Side-chain changes in a minibinder against a truncated hemoglobin

The target is a bacterial group 1 truncated hemoglobin: MSTLYERLGGEEAVDAAVDIFYDKVIADERISDYFINLDMVAQATKQKNFLTMVFGGPSNYGGKDMRSGHAHLGLNEEHFDAVVENLAATLQELNVAESDINDVANIANSVKDDVLNR

The starting binder, and first template, is: SRLERMMRIFDPILEFAKKKKNPKDALIIMVLLTAAFLLFYDLNDDDDDDDDDDEILAKYMKKGTDEFLKQQ

All structures and outcomes here are computed predictions, judged at the binding interface, rather than measurements.

1. The first mutant changes binder Phe16 to Tyr, Asn44 to Asp, Asp54 to Glu and Ala58 to Leu. Phe16 rests on target Asp103 and Ile107, Asn44 hydrogen-bonds to the target backbone at Gly74 and Leu75, Asp54 grazes target Met66 and Arg67, and Ala58 meets target Phe50. The mutant scores about level with the template, which is kept. Tyr16 hydrogen-bonds to target Asp100 and Asp103, and Leu58 reaches target Met53, but Asp44 loses the backbone bonds, so gains and losses may cancel.

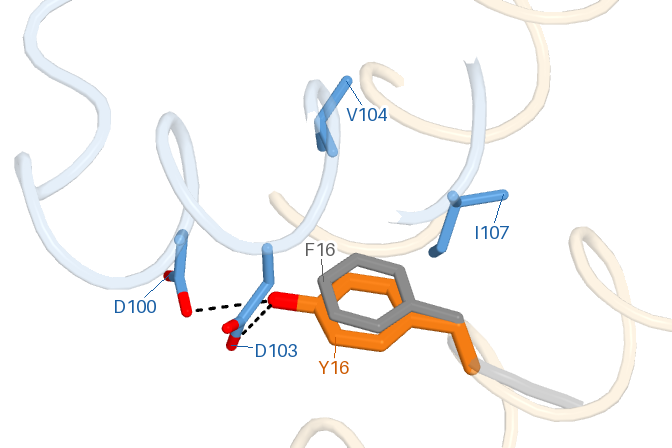
Binder Phe16 to Tyr near target Asp100, Asp103 and Ile107, with the old side chain gray, the new one orange and target residues blue. The close-ups each come from a single predicted structure, whose polar contacts are dashed; the text goes by what most predictions agree on, which may be fewer bonds.

2. Binder Phe16 changes to Leu, and Asp42, which hydrogen-bonds to target Gln43, to Ile. The score hardly moves, and the template stays. Leu16 keeps the ring's partners and adds target Val104, while Ile42 lies against target Gln43 and Arg67. Position 16 seems not to need an aromatic ring.

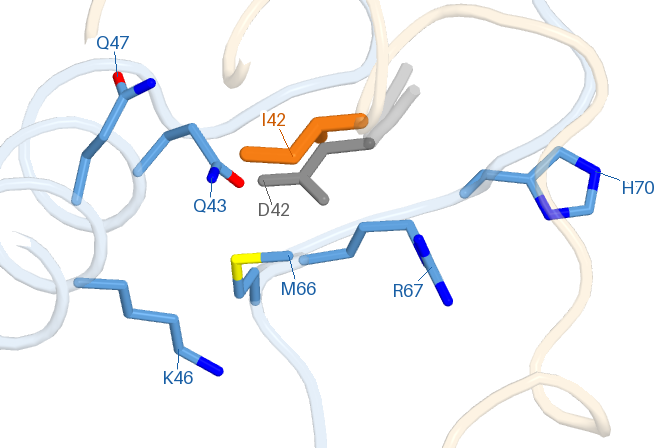
Binder Asp42 to Ile, with target Gln43, Lys46 and Arg67.

3. The binder changes are Asp48 to Tyr and Ala58 to Tyr. Asp48 skims target Gly69, and Ala58 sits on target Phe50. This mutant roughly ties the template and is set aside. Tyr48 meets target His72, and Tyr58 spreads over target Phe50, Met53, Val54 and Tyr61. The contacts do not explain why this extra coverage brings no gain.

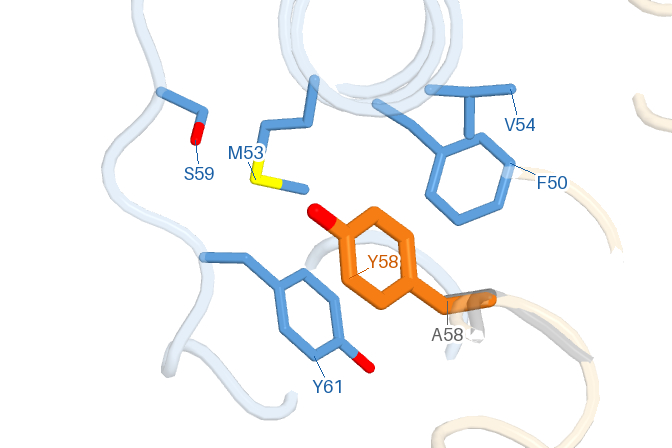
Binder Ala58 to Tyr, with target Phe50, Met53, Val54 and Tyr61.

4. Binder Asp46, beside target His72, changes to Thr, and binder Leu69, beside target Leu4, to Phe. With a similar score, neither change is kept. Thr46 retains its partner and Phe69 adds target Tyr5 and Phe55, but binder Asp42 loses its hydrogen bond to target Gln43, perhaps offsetting the gain.

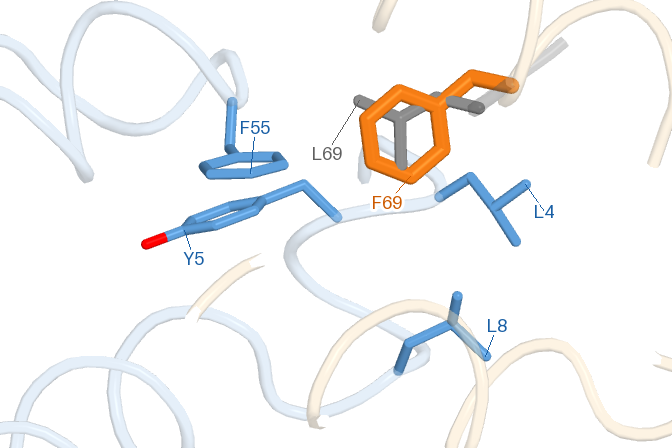
Binder Leu69 to Phe, with target Leu4, Tyr5 and Phe55.

5. This mutant changes binder Lys20 to Gly and Val31 to Ile. Lys20 forms a salt bridge with target Asp100, and Val31 touches target Val14 and Phe55. It scores above the template and replaces it. Gly20 gives up the bridge, while Ile31 also reaches target Leu51. The extra methyl group may fill this hydrophobic patch better, though the two changes are not separated.

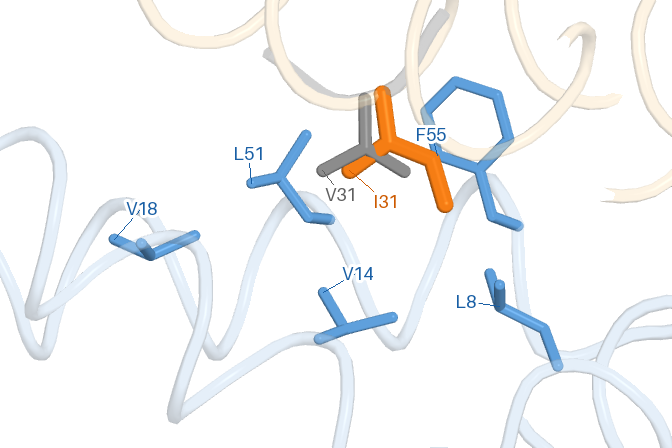
Binder Val31 to Ile, with target Val14, Leu51 and Phe55.

6. Next come binder Phe40 to Tyr and Leu57 to Asp. Phe40 nestles among target Leu75, Phe80, Val83, Val115 and Leu116, and Leu57 leans on target Phe50. The mutant scores far below the template and is dropped. Its placement is too uncertain to read contacts from. Both changes put polar groups at nonpolar sites, where either could lose its water without finding a new partner.

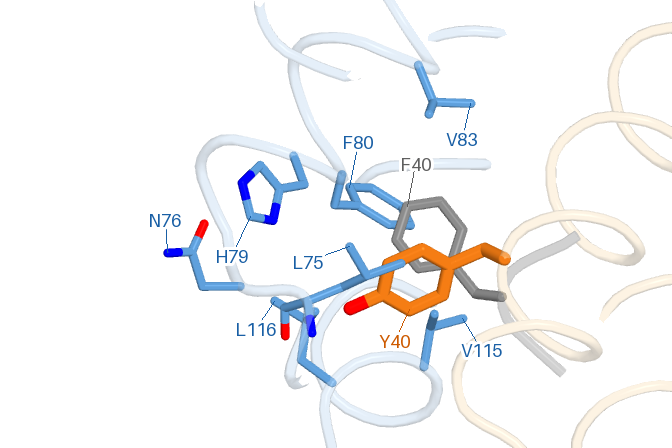
Binder Phe40 to Tyr, with target Leu75, Phe80, Val83, Val115 and Leu116.

7. Binder Pro12, which grazes target Val111, changes to Lys, and binder Asp25, close to the like charge of target Asp100, to Ile. The pair scores below the template, which stays. Lys12 hydrogen-bonds to the backbone of target Ser110, and Ile25 lies against target Asp100. Removing a repulsion looks helpful, but covering a carboxylate with hydrocarbon may carry its own cost. The contacts leave the cause open.

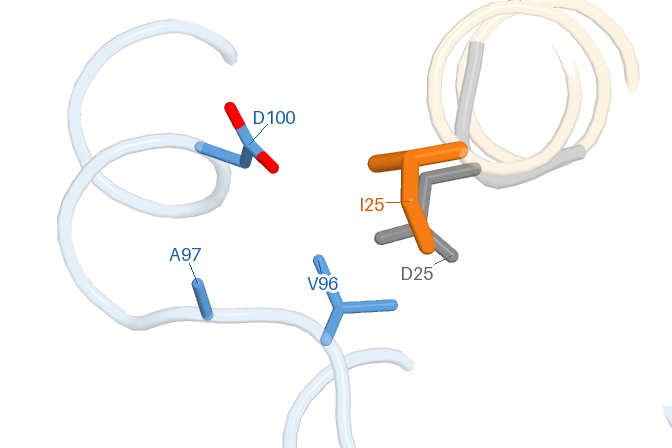
Binder Asp25 to Ile, with target Val96, Ala97 and Asp100.

8. The binder changes are Arg5 to Thr, Pro23 to Met, Leu38 to Met and Asp42 to Glu. Arg5 hydrogen-bonds to target Asp114 and Asn117, Pro23 meets target Leu4, Leu38 rests on target Phe50, and Asp42 makes polar links to target Gln43, Lys46, Gln47 and Ala71. Scoring far below the template, the mutant is discarded. Both methionines keep their neighbors, but Thr5 and Glu42 lose the polar links, a plausible source of the drop.

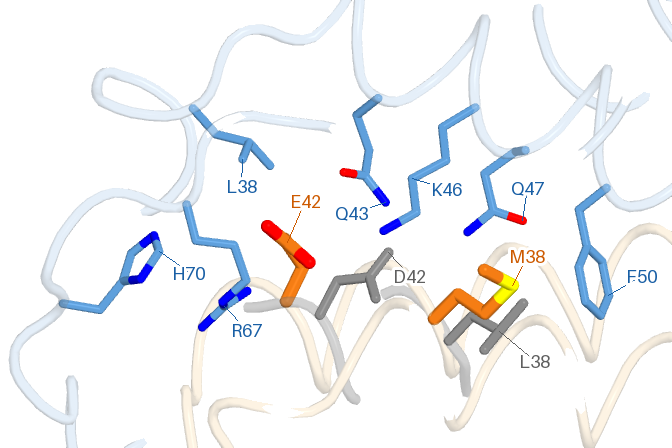
Binder Asp42 to Glu and Leu38 to Met, with target Gln43, Lys46, Gln47 and Phe50.

9. This mutant changes binder Gly20 to Lys, Leu32 to Ala, Leu39 to Phe and Asp42 to Trp. Gly20 has no stable partner, Leu32 touches target Ala17, Val18 and Leu87, Leu39 touches target Tyr22, and Asp42 holds the links just described. The combination scores above the template and takes its place. Phe39 fits among target Phe21, Tyr22, Val25, Phe35, Met40 and Val83. Trp42 covers target Lys46, Gln47, Phe50 and His70, keeping the backbone bond to target Ala71. Lys20 restores its salt bridge, and Ala32 meets target Leu91. The two rings probably fill space that smaller residues leave open, although no change is isolated.

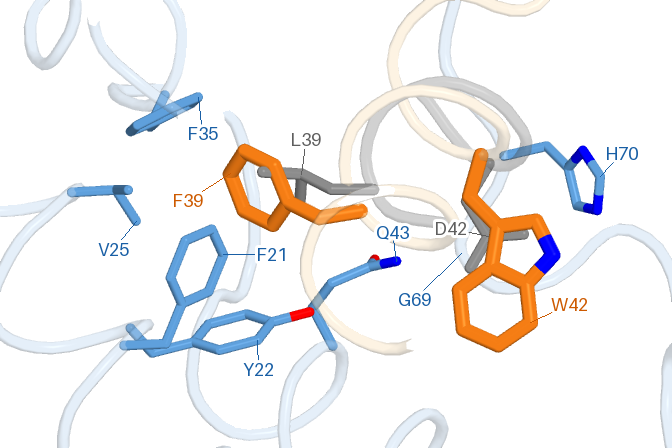
Binder Asp42 to Trp and Leu39 to Phe, with target Phe21, Tyr22, Phe35 and His70.

10. Binder Arg5 changes to Tyr and Asp49 to Glu. Arg5 now forms a salt bridge with target Asp114 and a hydrogen bond with target Asn117, while Asp49 has no lasting contact. The score falls far below that of the template, which stands. Tyr5 trades both interactions for contact with target Val115. Since Glu49 remains free, losing the arginine is the likelier cause.

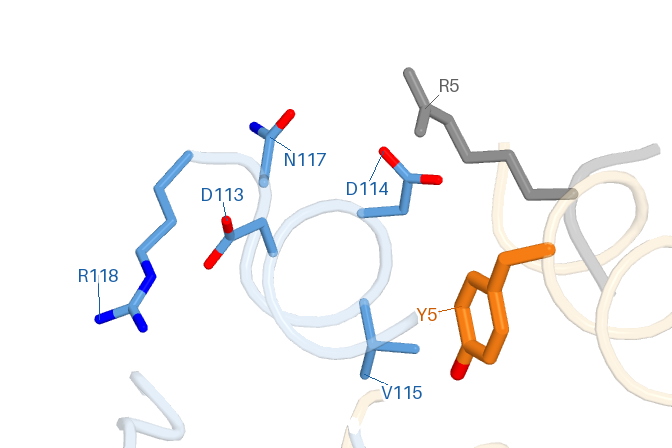
Binder Arg5 to Tyr, with target Asp114, Val115 and Asn117.

11. The binder changes are Thr34 to Leu and Phe37 to Val. Thr34 touches target Leu51, and Phe37 touches target Phe80, Ala108 and Val111. The mutant scores much like the template and is not adopted. Leu34 adds target Phe55, whereas Val37 only brushes target Val115. Better packing at one site may compensate for the missing ring at the other.

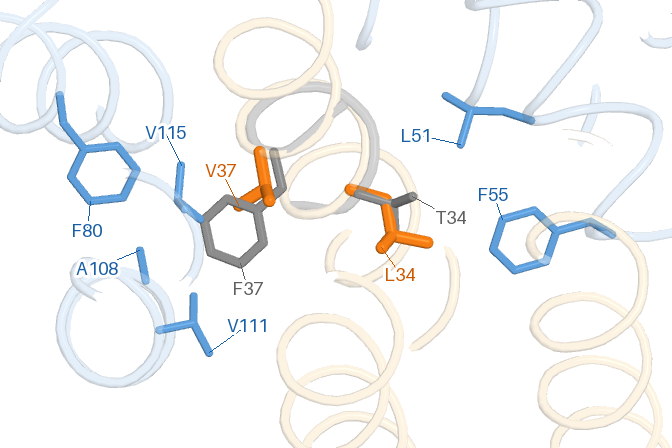
Binder Thr34 to Leu and Phe37 to Val, with target Leu51, Phe55, Phe80 and Val111.

12. Binder Ala32, beside target Leu91, changes to Ile, and binder Trp42, lying across target Lys46, Gln47, Phe50 and His70, to Ser. This scores far below the template and is dropped. Ile32 gains hydrophobic neighbors, and Ser42 hydrogen-bonds to target Gln43, but the ring's packing and the backbone bond to target Ala71 disappear. That loss is a likely cause, though crowding by Ile32 could contribute.

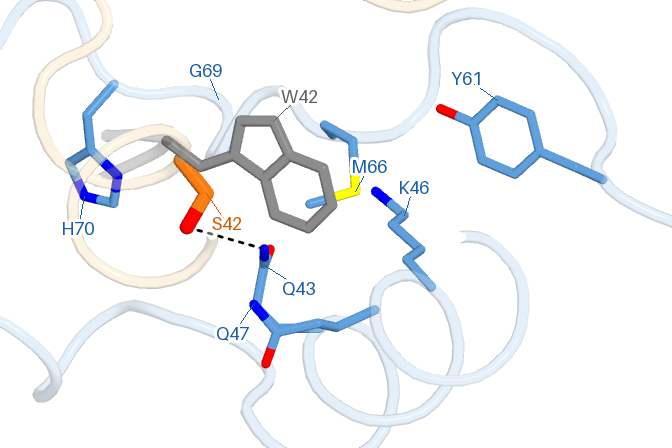
Binder Trp42 to Ser, with target Gln43, Lys46, Gln47 and His70.

13. This mutant changes binder Phe37 to Tyr, Leu38 to Val, Trp42 to Asp and Leu43 to Phe. Phe37 sits by target Phe80, Leu38 and Trp42 share target Phe50, and Leu43 touches the target's Phe35, Leu38 and Leu73. The result scores far below the template, which is retained. Phe43 widens its contacts, but Tyr37 leaves target Phe80, and Asp42 makes only a backbone hydrogen bond to target His70. Losing the tryptophan is again a suspect.

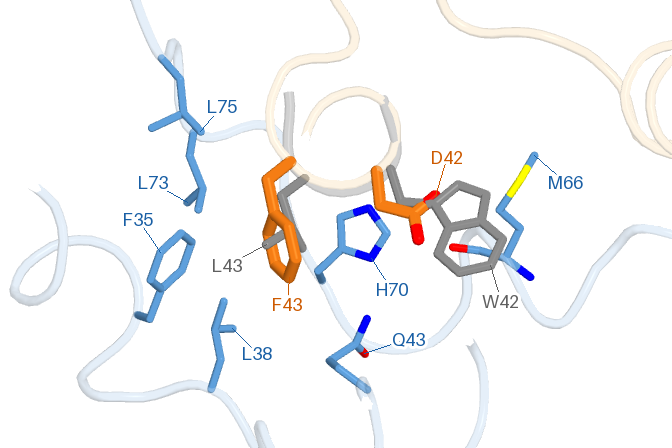
Binder Leu43 to Phe and Trp42 to Asp, with target Phe35, Gln43, His70 and Leu73.

14. Binder Ile31 to Val and Phe39 to Leu restore two starting residues. Ile31 touches target Ala13, Val14 and Phe55, and Phe39 occupies the pocket around target Phe21, Tyr22 and Phe35. The mutant scores far below the template and is set aside. Leu39 reaches only target Tyr22 and Phe35, and Val31 loses target Ala13. Both remain hydrophobic, which suggests that size and shape matter too.

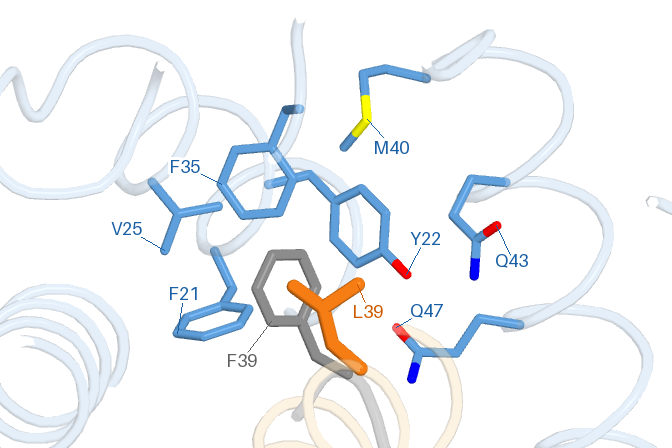
Binder Phe39 to Leu, with target Phe21, Tyr22, Val25, Phe35 and Met40.

15. The binder changes are Arg5 to Gly, Leu33 to Arg, Asp49 to Pro and Leu69 to Arg. Arg5 pairs with target Asp114, Leu33 touches target Val104 and Ile107, Asp49 is free, and Leu69 meets target Leu4. The score lands far below the template's, so none is kept. No reliable arrangement of the complex emerges. Plausible causes include the lost salt bridge and the charges placed against hydrophobic surfaces.

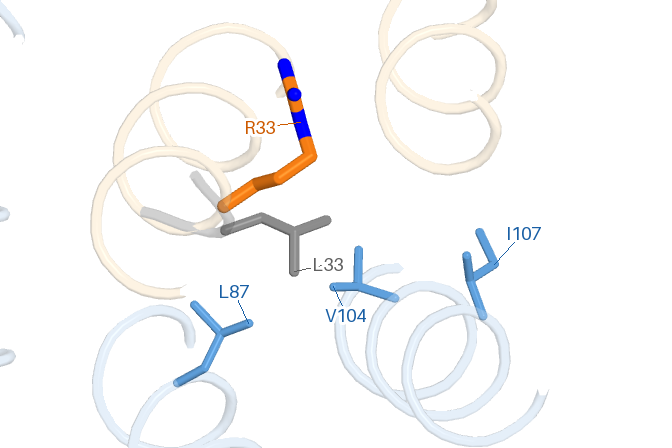
Binder Leu33 to Arg, with target Leu87, Val104 and Ile107.

16. In the binder's acidic loop, Asp49 changes to Gly and Asp51 to Glu. Asp49 lacks a regular partner, and Asp51 skims target Met66 and Arg67. The score is about unchanged, and the template stays. Both new residues only graze the target, so this stretch probably contributes little.

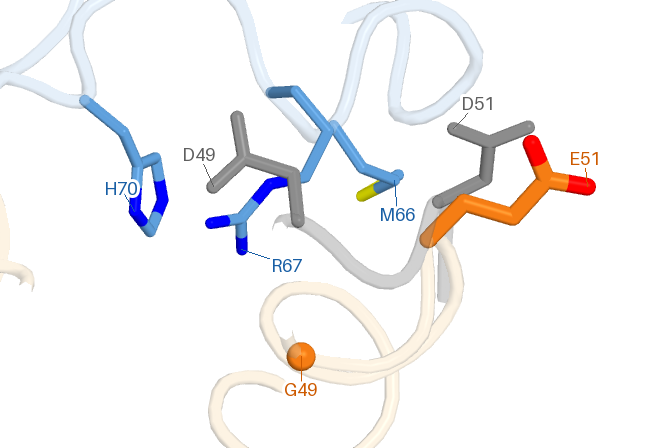
Binder Asp51 to Glu and Asp49 to Gly, with target Met66, Arg67 and His70.

17. At the same loosely engaged binder positions, Asp49 changes to Glu and Asp51 to Glu. This mutant scores on a par with the template and is not carried forward. Glu51 settles against target Arg67, and Glu49 stays free. Tolerance of Glu49 here strengthens the case that Arg5 to Tyr causes the drop in mutant 10.

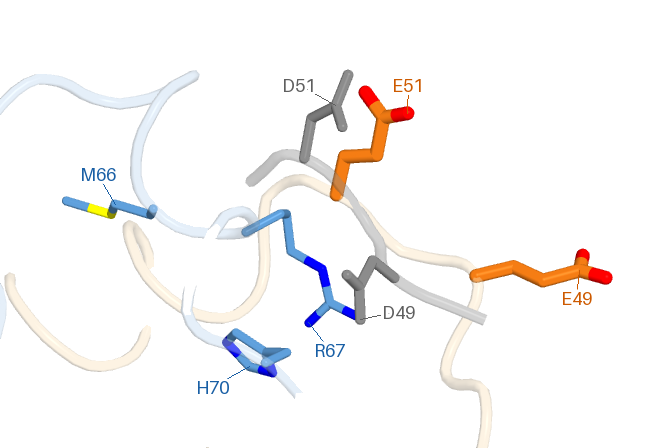
Binder Asp51 to Glu and Asp49 to Glu, with target Met66, Arg67 and His70.

18. This mutant changes binder Ile9 to Val, Ile31 to Val, Ala36 to Leu and Trp42 to Asp. Ile9 touches target Val111, Asp114 and Val115, Ala36 touches target Phe21 and Leu87, and Ile31 and Trp42 sit as before. It scores below the template, which remains. Val9 keeps its partners, Val31 retains only target Phe55, and Leu36 shifts to target Val84 and Ala108. Asp42 forms salt bridges with target Lys46 and Arg67, but these apparently do not make up for the combined changes in packing.

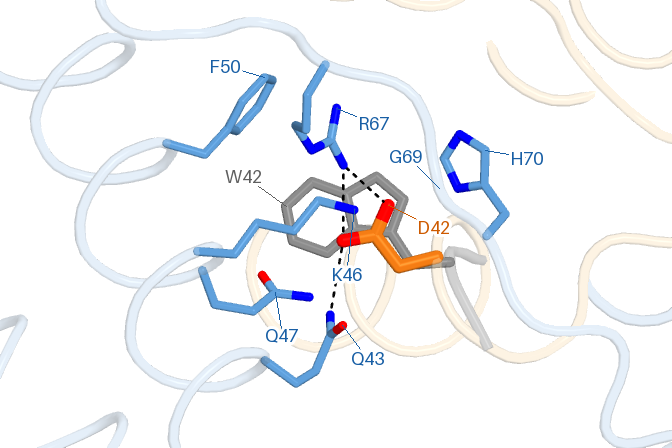
Binder Trp42 to Asp, with target Gln43, Lys46, Arg67 and His70.

19. Binder Leu33, against target Val104 and Ile107, changes to Met, and binder Phe68, without a stable target contact, to Trp. The mutant scores above the template and succeeds it. Met33 keeps the same partners and Trp68 just brushes target Leu8, while binder Thr34 gains target Phe55. Flexible methionine may let the helix settle better, but the contacts do not show which change helps.

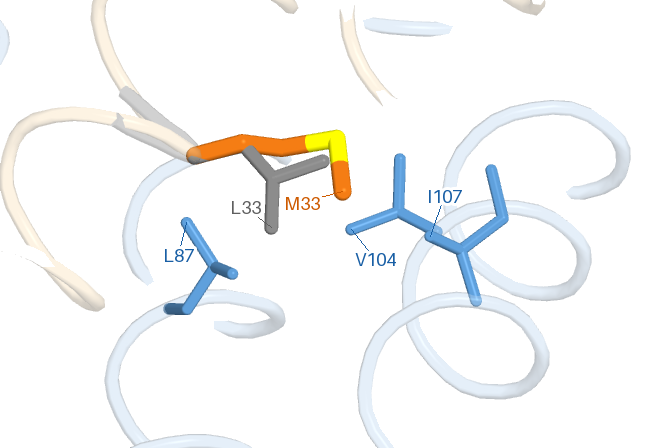
Binder Leu33 to Met, with target Leu87, Val104 and Ile107.

The best design is mutant 19, which scores far above the start and has a confidently predicted interface. It carries binder Val31 to Ile, Leu32 to Ala, Leu33 to Met, Leu39 to Phe, Asp42 to Trp and Phe68 to Trp, with position 20 back at lysine.

Its sequence is: SRLERMMRIFDPILEFAKKKKNPKDALIIMIAMTAAFLFFYWLNDDDDDDDDDDEILAKYMKKGTDEWLKQQ

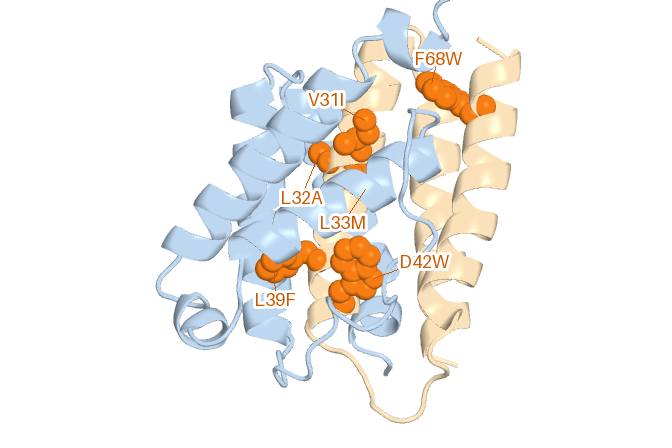
The final complex, with the target pale blue, the binder pale orange and side chains that differ from the start as orange spheres.

The predictions favor a binder whose second helix fits closely against the target's hydrophobic surfaces. They favor Phe39 in the pocket around target Phe21, Tyr22 and Phe35, Trp42 across target Lys46, Gln47, Phe50 and His70, and Ile31 against target Val14 and Phe55. Once these are in place, every mutant that shrinks one scores lower, although always alongside other changes. Binder positions 33, 40 and 43 are nonpolar in the best design, and 32 and 36 are small.

Around this core, the predictions favor binder Arg5 pairing with target Asp114 and Asn117, with binder Ile9 packed nearby. The salt bridge from binder Lys20 seems less important, and binder positions 16, 49, 51 and 58 accept the substitutions tried without evident benefit.

The results argue against replacing binder Arg5, shrinking the rings at binder positions 39 and 42, or putting polar or charged groups at hydrophobic binder sites such as 33, 40, 57 and 69, though those sites are only tested in combination. Added contacts alone do not ensure stronger predicted binding: what appears to count is how well the core side chains fit.